Design review of a minibinder against a tail fiber protein

Target, a tail fiber protein: MARGDLKTMNYYPFNAGLKLFNNSTDTFKLAIVTNQFSTVDVNFTDPALSDYTDSSTGGNYTAGGNALPGNAWTISSAVSKLDFTDFAMVKAAGNPSAVKTALIINATAGSRVIHAIDLTTDGSTSVNLVNSDLAIAFNADGTFTATVTA

Starting binder: SEDEEEIKFRFPKNGFLVVNIIYFDDKSIVEVVGDDDKIKEIIGKDIKVKVEKEGDAYILIITRKKEN

Predicted structure:
Amino acid sequence: MARGDLKTMNYYPFNAGLKLFNNSTDTFKLAIVTNQFSTVDVNFTDPALSDYTDSSTGGNYTAGGNALPGNAWTISSAVSKLDFTDFAMVKAAGNPSAVKTALIINATAGSRVIHAIDLTTDGSTSVNLVNSDLAIAFNADGTFTATVTA
Amino acid sequence: SEDEEEIKFRFPKNGFLVVNIIYFDDKSIVEVVGDDDKIKEIIGKDIKVKVEKEGDAYILIITRKKEN
Repeated sequence: MARGDLKTMNYYPFNAGLKLFNNSTDTFKLAIVTNQFSTVDVNFTDPALSDYTDSSTGGNYTAGGNALPGNAWTISSAVSKLDFTDFAMVKAAGNPSAVKTALIINATAGSRVIHAIDLTTDGSTSVNLVNSDLAIAFNADGTFTATVTA
Repeated sequence: SEDEEEIKFRFPKNGFLVVNIIYFDDKSIVEVVGDDDKIKEIIGKDIKVKVEKEGDAYILIITRKKEN
């Protein structure tokens, strides 16, 4: 199973064409959900955090997602890209204890989901953030790109 | 350093790299989820983890205390 693949929601670029997003000024968050990554449907119509099972506020996690600052919408030649700084959450007694998937959401735009990331090592066994630190490093080439075709 | 060692891994870019550091009383385990699905298990005390990005790769740098 190729768990390292980033899922990108097909509806996100569609909504971008409707002017629902500003990738530069909007606030992005990373939500930690109990849904198994394999059940995340990239063809889901207009997906938002409310379509998933978010974790409750506790420890270092806030329901609705933790801040994912450093979003940058930049252009180089024919390619525009959305970038983030890396995410980290330190273990704590009140942290979510049985989670499987991280969602990158646009909190300014109704918490619409951009990406899903599998947190599990086997695709199914939940992660206990009470006793583990979580770090997510993002590709320097961006998580979402728009490329002009010739 | 004299009392620490570095272990480096190179991963192909796949959009992201997930690192979990799991703490037990007598050890810590680093698990990595990436493009190739392989888990890297590094066992040690006082583990520090850093990710550097180099071209089209991630460099995972794990520093741990040398055993006496």

All structures and binding effects described here were predicted by computer, not measured.

1. The binder variant combining Phe16 to Asn, Asn20 to Trp and Ile21 to His was predicted to engage the target far less strongly than the starting design, the current lead. Phe16 had rested against target Gly4, Asp5, Leu6 and Ile117, Asn20 had grazed the target, and Ile21 had paired backbones with target Asp133. The candidate could not be placed reliably. Lost hydrophobic contact or crowding by tryptophan may have contributed, but no mutation could be singled out.

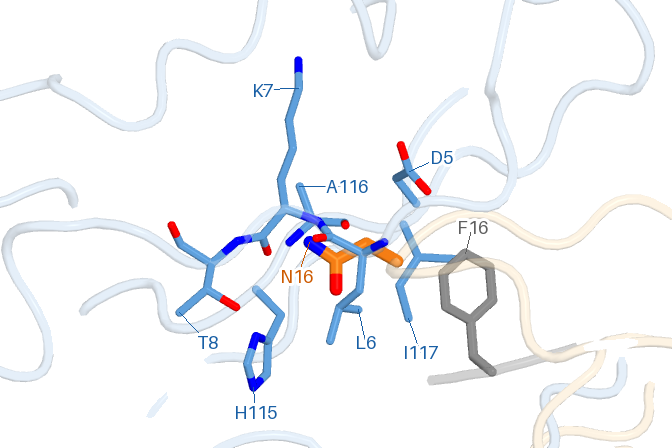
Phe16 to Asn, laid onto the earlier design's pose near target Asp5, Leu6 and Ile117, with the old side chain gray, the new one orange and target residues blue. In every panel, a dashed line is a polar contact in that particular model; the text counts only contacts that most of the models share.

2. A candidate with Val19 to Phe, Ile21 to Val and Tyr23 to Arg was built from the current lead and was predicted to be much the weaker binder. These positions in the binder's second strand had made backbone hydrogen bonds to target Ala135, Asp133 and Asn131, respectively, joining the proteins as neighboring beta strands. No dependable pose emerged, so the combination may have disturbed that pairing.

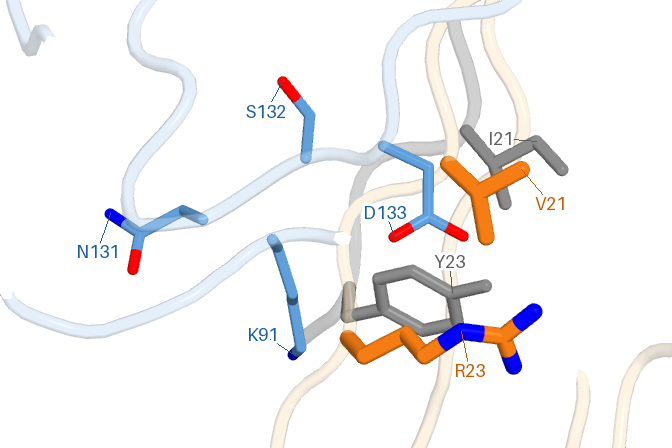
Tyr23 to Arg and Ile21 to Val beside target Lys91, Asn131, Ser132 and Asp133.

3. Computed binding for Ile43 to Leu was essentially unaltered. Neither residue, in the binder's fourth strand, kept a steady contact with the target, which probably explained why this conservative swap mattered so little. The current lead was retained.

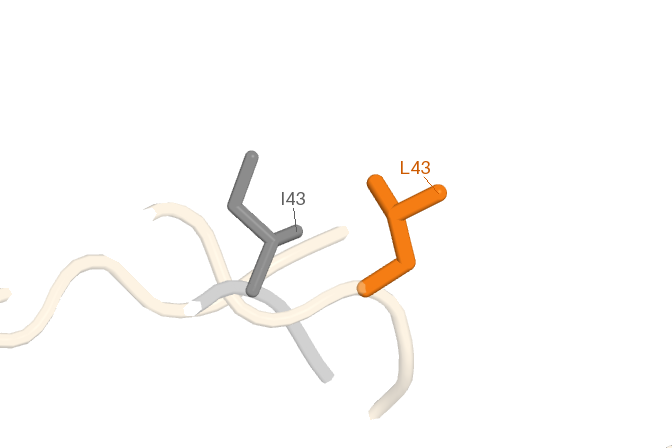
Ile43 to Leu, with no target residue close enough to be drawn.

4. For Tyr23 to Arg alone, the predicted consequence for complex formation was a loss. Tyrosine had lain against target Lys91 and Asp133 and hydrogen-bonded to the latter, whereas the arginine candidate's position was uncertain. Arginine might seem suited to an aspartate, but it removed the ring and brought positive charge near the target's lysine. The loss was smaller than in candidate 2, suggesting that the other mutations there had added harm.

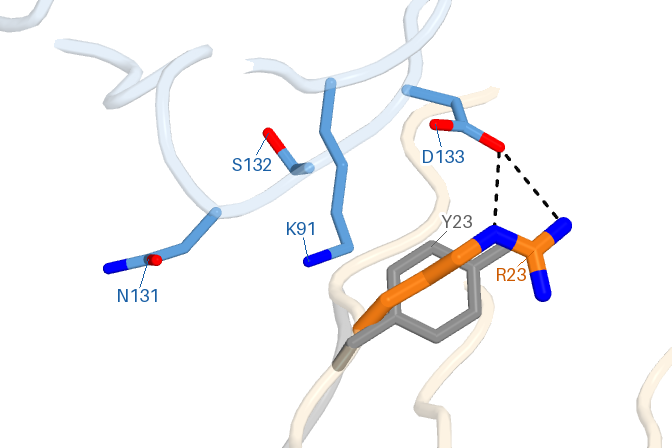
Tyr23 to Arg near target Lys91 and Asp133.

5. The Leu17 to Tyr variant engaged the target far less strongly than the current lead in the prediction. Leu17, in the binder's second strand, had bonded to target Ala137 through its backbone, and the candidate gave no trustworthy pose. Tyrosine has the same backbone groups, so the contacts did not explain the loss. Its larger ring may have fitted poorly within the binder.

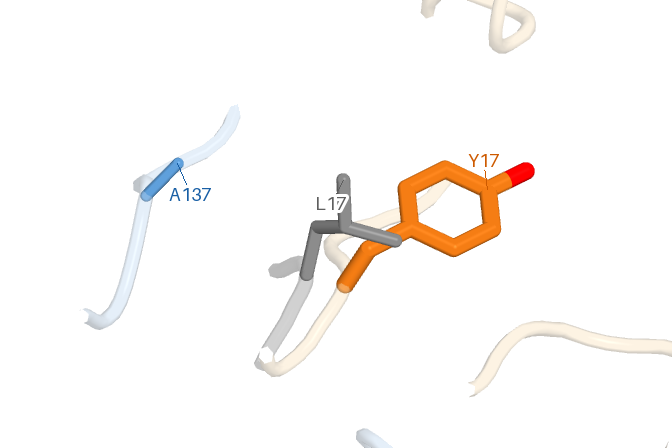
Leu17 to Tyr opposite target Ala137.

6. The Asn20 to Ser variant, made from the current lead, was modelled as a much weaker binder. Asn20 had only brushed target Val127, Asp133 and Leu134, yet with serine the complex could not be modelled reliably. Such light contact hardly accounted for the result, although asparagine's amide may have offered a polar reach that the shorter serine lacked.

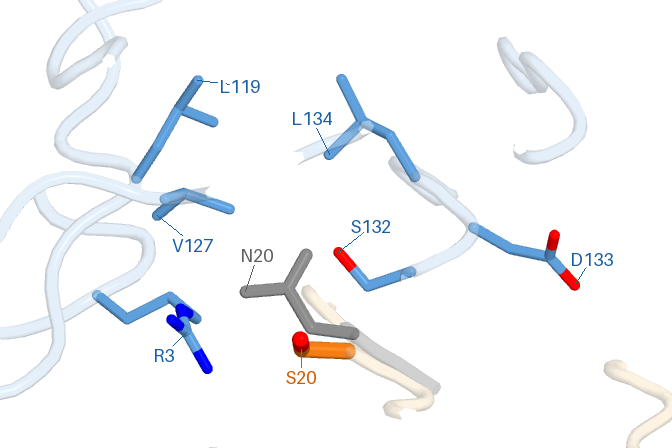
Asn20 to Ser among target Val127, Ser132, Asp133 and Leu134.

7. Binding was computed to be weaker for Lys53 to Glu. From the binder's fifth strand, Lys53 had formed a salt bridge with target Asp86 and a hydrogen bond to the backbone of target Phe138, while also touching that residue. The candidate's placement was unclear. Reversing the charge probably replaced attraction to the aspartate with repulsion and removed a hydrogen-bond donor.

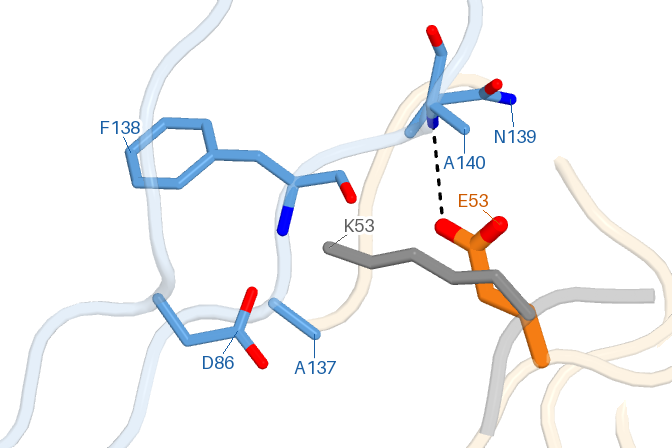
Lys53 to Glu near target Asp86 and Phe138.

8. Gly34 to Asn brought a predicted loss in complex formation. Gly34, in the binder's third strand, had shared a backbone hydrogen bond with target Gly4, but no reliable arrangement was found with asparagine. Glycine permits close approach and unusual backbone angles, and a side chain could have compromised either.

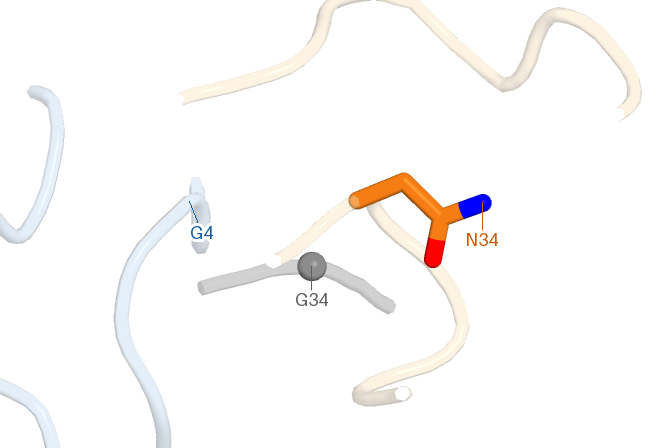
Gly34 to Asn next to target Gly4.

9. The variant carrying Leu17 to Phe, Val33 to Thr and Asp37 to Gly was expected to engage the target less strongly than the current lead. Leu17 had paired with target Ala137, Val33 had leaned on target Thr121, and Asp37 had formed a salt bridge with target Arg3. The candidate had no convincing pose. Glycine could not supply that bridge, and position 17 again carried a ring, but the three effects could not be separated.

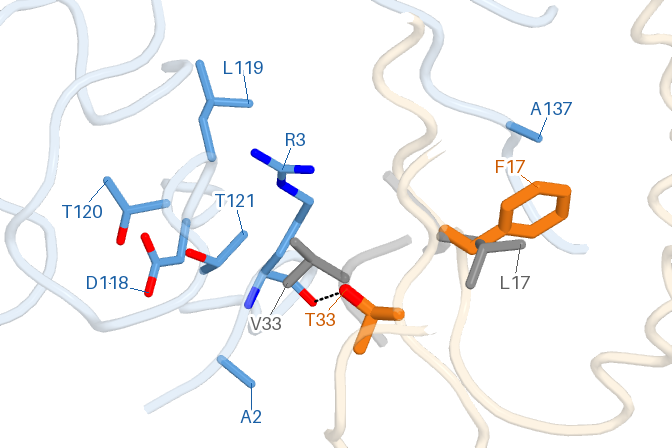
Val33 to Thr and Leu17 to Phe, with target Arg3, Thr121 and Ala137.

10. A candidate with Gly15 to Arg, Phe16 to Leu and Val51 to Leu was built from the current lead and was predicted to be by far the stronger binder. In the binder loop before the second strand, Gly15's backbone bond to target Asn139 gave way to an arginine that touched target Gly4 and formed a salt bridge with target Asp5. Leu16 kept phenylalanine's contacts with target Gly4 and Ile117, gave up target Asp5 and Leu6, and added target Phe138 and a backbone bond to target Gly4. Leu51 only skimmed target Asp86 and Ala137, where valine had sat against the latter.

Elsewhere, binder Lys13 came against target Asp141, while binder Val18 and the backbone of binder Glu31 reached target Arg3. The new charge pair and reseated loop plausibly helped, though no mutation was isolated. All three were carried forward in the new lead.

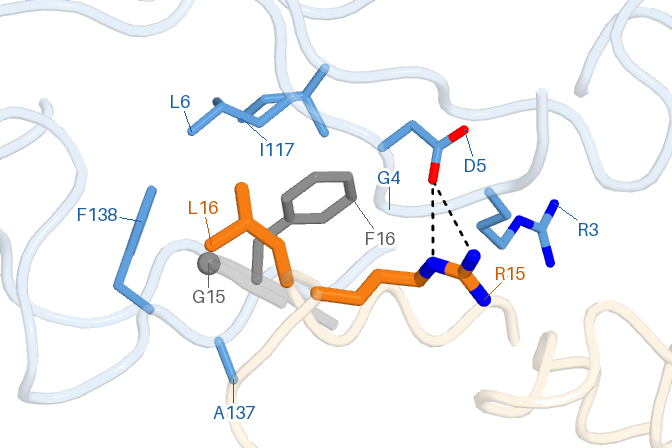
Phe16 to Leu and Gly15 to Arg beside target Gly4, Asp5, Ile117 and Phe138.

11. Computed binding for Leu16 to Arg, Ile22 to Leu and Tyr58 to Trp together was far weaker than for the current lead. Leu16 had met target Ile117 and Phe138, and Ile22 had touched target Ser132. Tyr58 had lain along target Ala137, Phe138 and Asn139, hydrogen-bonding to their backbone. No credible pose remained. A charge on a hydrophobic patch and the loss of tyrosine's hydroxyl were both possible causes.

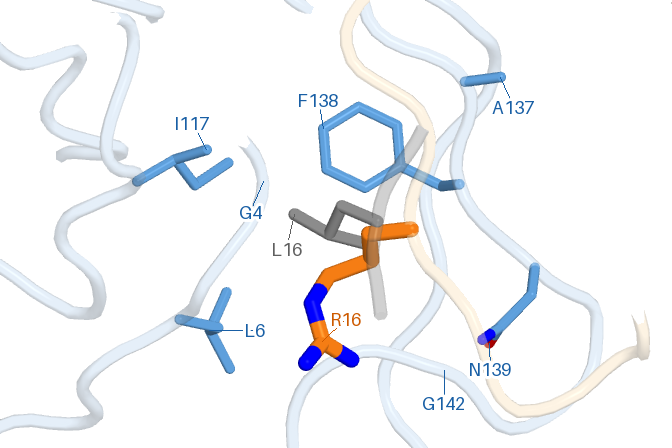
Leu16 to Arg near target Leu6, Ile117 and Phe138.

12. The modelled consequence of Asn20 to Tyr was a large loss in complex formation. In the current lead, Asn20 hydrogen-bonded to target Ser132 and the backbone of target Asp133, while the tyrosine candidate could not be positioned with confidence. Since smaller serine had also fared badly, the site seemed to favor the particular length and bonding pattern of asparagine.

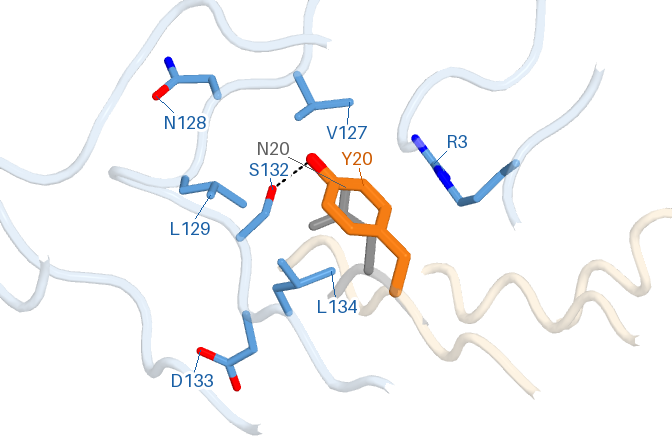
Asn20 to Tyr beside target Val127, Ser132, Asp133 and Leu134.

13. The Glu31 to Met variant was predicted to engage the target far less strongly than the current lead. Methionine, in the binder's third strand, preserved the backbone hydrogen bond to target Arg3 and the contact with target Thr121, but lost glutamate's salt bridge to that arginine. Binder Asn20 gained a contact with target Arg3, evidently without compensating. With the other contacts at position 31 intact, the missing charge was the likeliest cause.

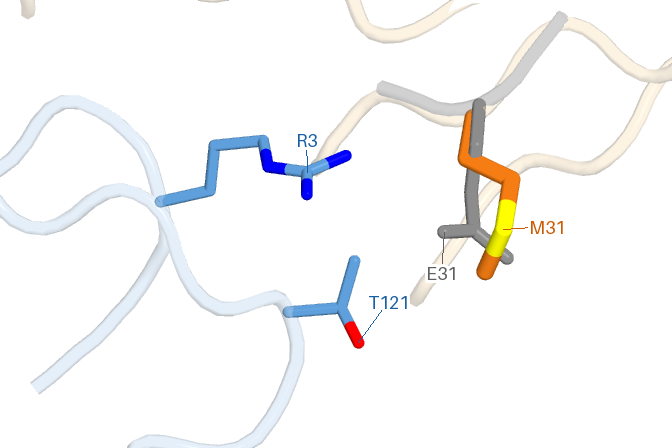
Glu31 to Met with target Arg3 and Thr121.

14. The Ile21 to Leu variant was derived from the current lead and was computed to be much the weaker binder. Ile21 had bonded to target Asp133 only through its backbone, yet its isomer left the complex poorly defined. The contacts offered no explanation. Isoleucine favors beta strands more than leucine does, and its shape may have helped hold this strand in place.

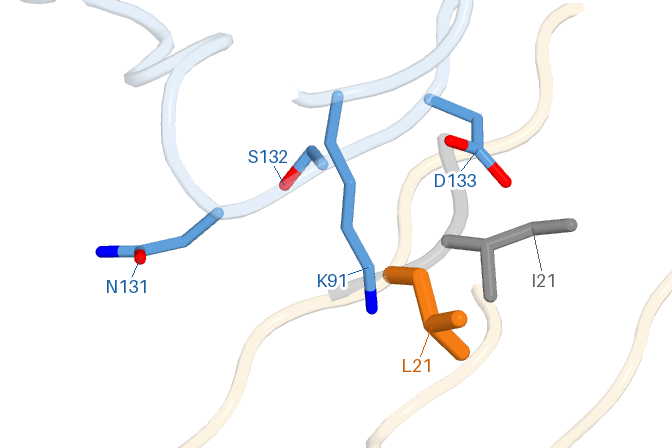
Ile21 to Leu near target Asn131, Ser132 and Asp133.

15. Binding was computed to be far weaker for Glu31 to Asp. Glutamate had engaged target Arg3 and Thr121, but the aspartate candidate yielded no dependable pose. Aspartate kept the charge on a side chain one carbon shorter. Taken with the methionine result, this suggested that pairing with target Arg3 required both negative charge and sufficient reach.

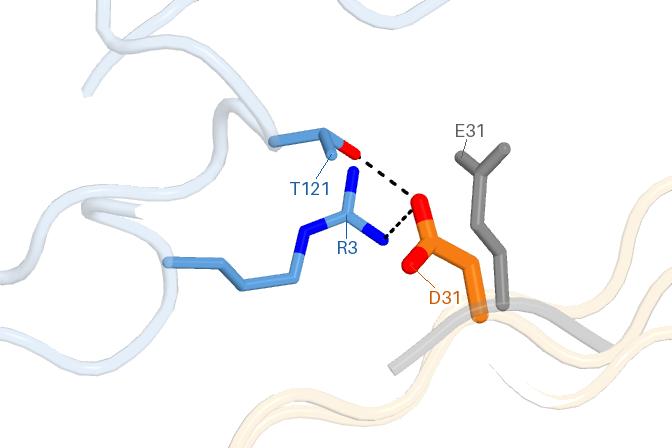
Glu31 to Asp with target Arg3 and Thr121.

16. For Ile21 to Asp, the predicted effect on complex formation was a large loss. Ile21's backbone pairing with target Asp133 could not be confirmed in the uncertain model. Aspartate is a poor strand former and might also have repelled the target's aspartate. Because neutral leucine had also lost heavily, however, isoleucine's shape and strand preference were the more consistent explanation.

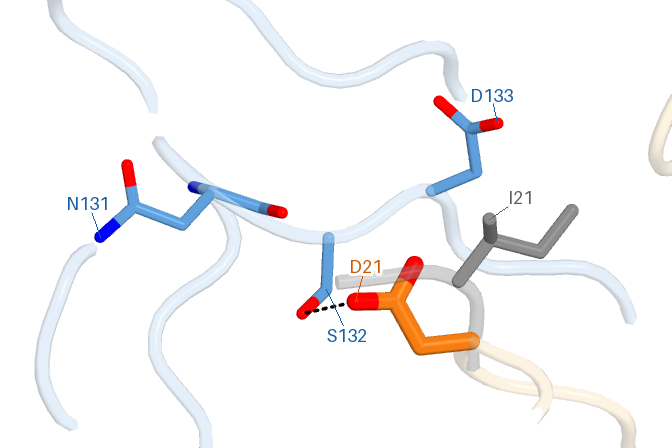
Ile21 to Asp near target Asn131, Ser132 and Asp133.

17. The Leu16 to Pro variant was predicted to engage the target more strongly than the current lead. Proline gave up leucine's contact and backbone hydrogen bond with target Gly4, kept target Ile117 and Phe138, and added target Leu6. Binder Asp37 also came against target Ala2. The compact ring probably suited this hydrophobic patch and may have stiffened the loop in a useful shape. The candidate became the new lead.

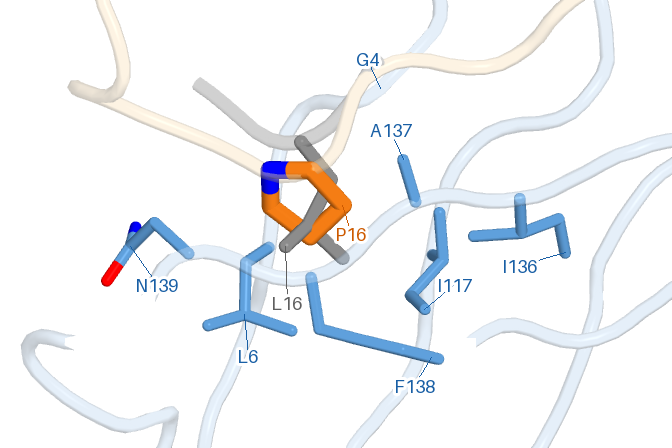
Leu16 to Pro among target Gly4, Leu6, Ile117 and Phe138.

18. A candidate with Lys13 to Leu, Pro16 to Met and Leu17 to Trp was built from the current lead and was modelled as by far the weaker binder. Lys13 had touched and hydrogen-bonded to target Asn139, Pro16 had occupied the hydrophobic patch, and Leu17 had paired with target Ala137. No reliable pose was obtained. A looser loop or another bulky ring at position 17 could have been responsible, but neither was isolated.

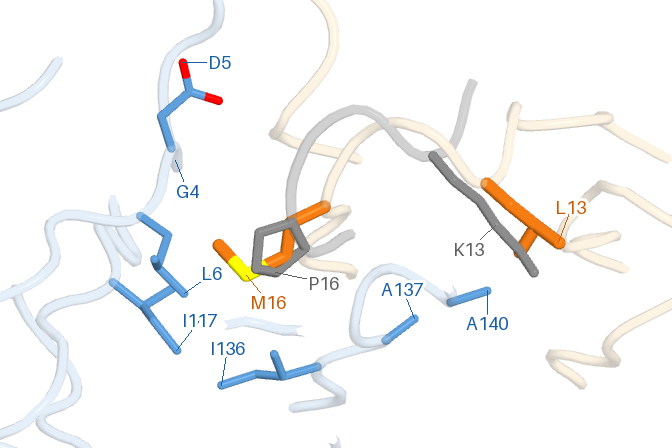
Pro16 to Met and Lys13 to Leu, with target Leu6, Ile117, Ala137 and Ala140.

The best design overall was candidate 17, which carried Gly15 to Arg, Phe16 to Pro and Val51 to Leu relative to the start. It was predicted to bind far better than the starting design, with a confidently modelled interface.

Final binder: SEDEEEIKFRFPKNRPLVVNIIYFDDKSIVEVVGDDDKIKEIIGKDIKVKLEKEGDAYILIITRKKEN

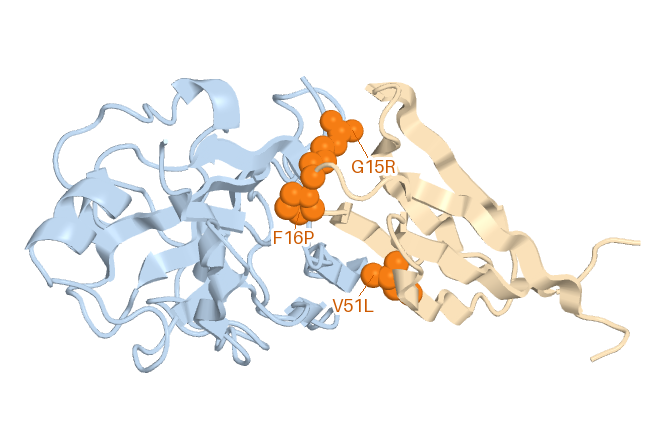
The whole final complex, with the target pale blue, the binder pale orange and the side chains that differ from the start as orange spheres.

The predictions favored a binder strand whose positions 17, 19, 21 and 23 paired backbones with target Ala137, Ala135, Asp133 and Asn131. Along it, they preferred Leu17 and Ile21, even though these met the target through the backbone, along with Asn20 for hydrogen bonding near target Ser132 and Tyr23 against target Lys91 and Asp133. In the preceding loop, they favored a compact hydrophobic residue at position 16, proline being the best tried, against target Leu6, Ile117 and Phe138. Binder Tyr58 lay along target Ala137 to Asn139, although its importance was never tested alone.

The favored charge pairs were binder Glu31 with target Arg3, binder Lys53 with target Asp86 and binder Arg15 with target Asp5, the last introduced only alongside other mutations. The predictions argued against aromatic rings at position 17, replacing Asn20, Ile21 or Tyr23, shortening or neutralizing Glu31, adding a side chain at Gly34, and reversing the charge of Lys53. Along the paired strand, even a swap as mild as isoleucine to leucine was strongly disfavored.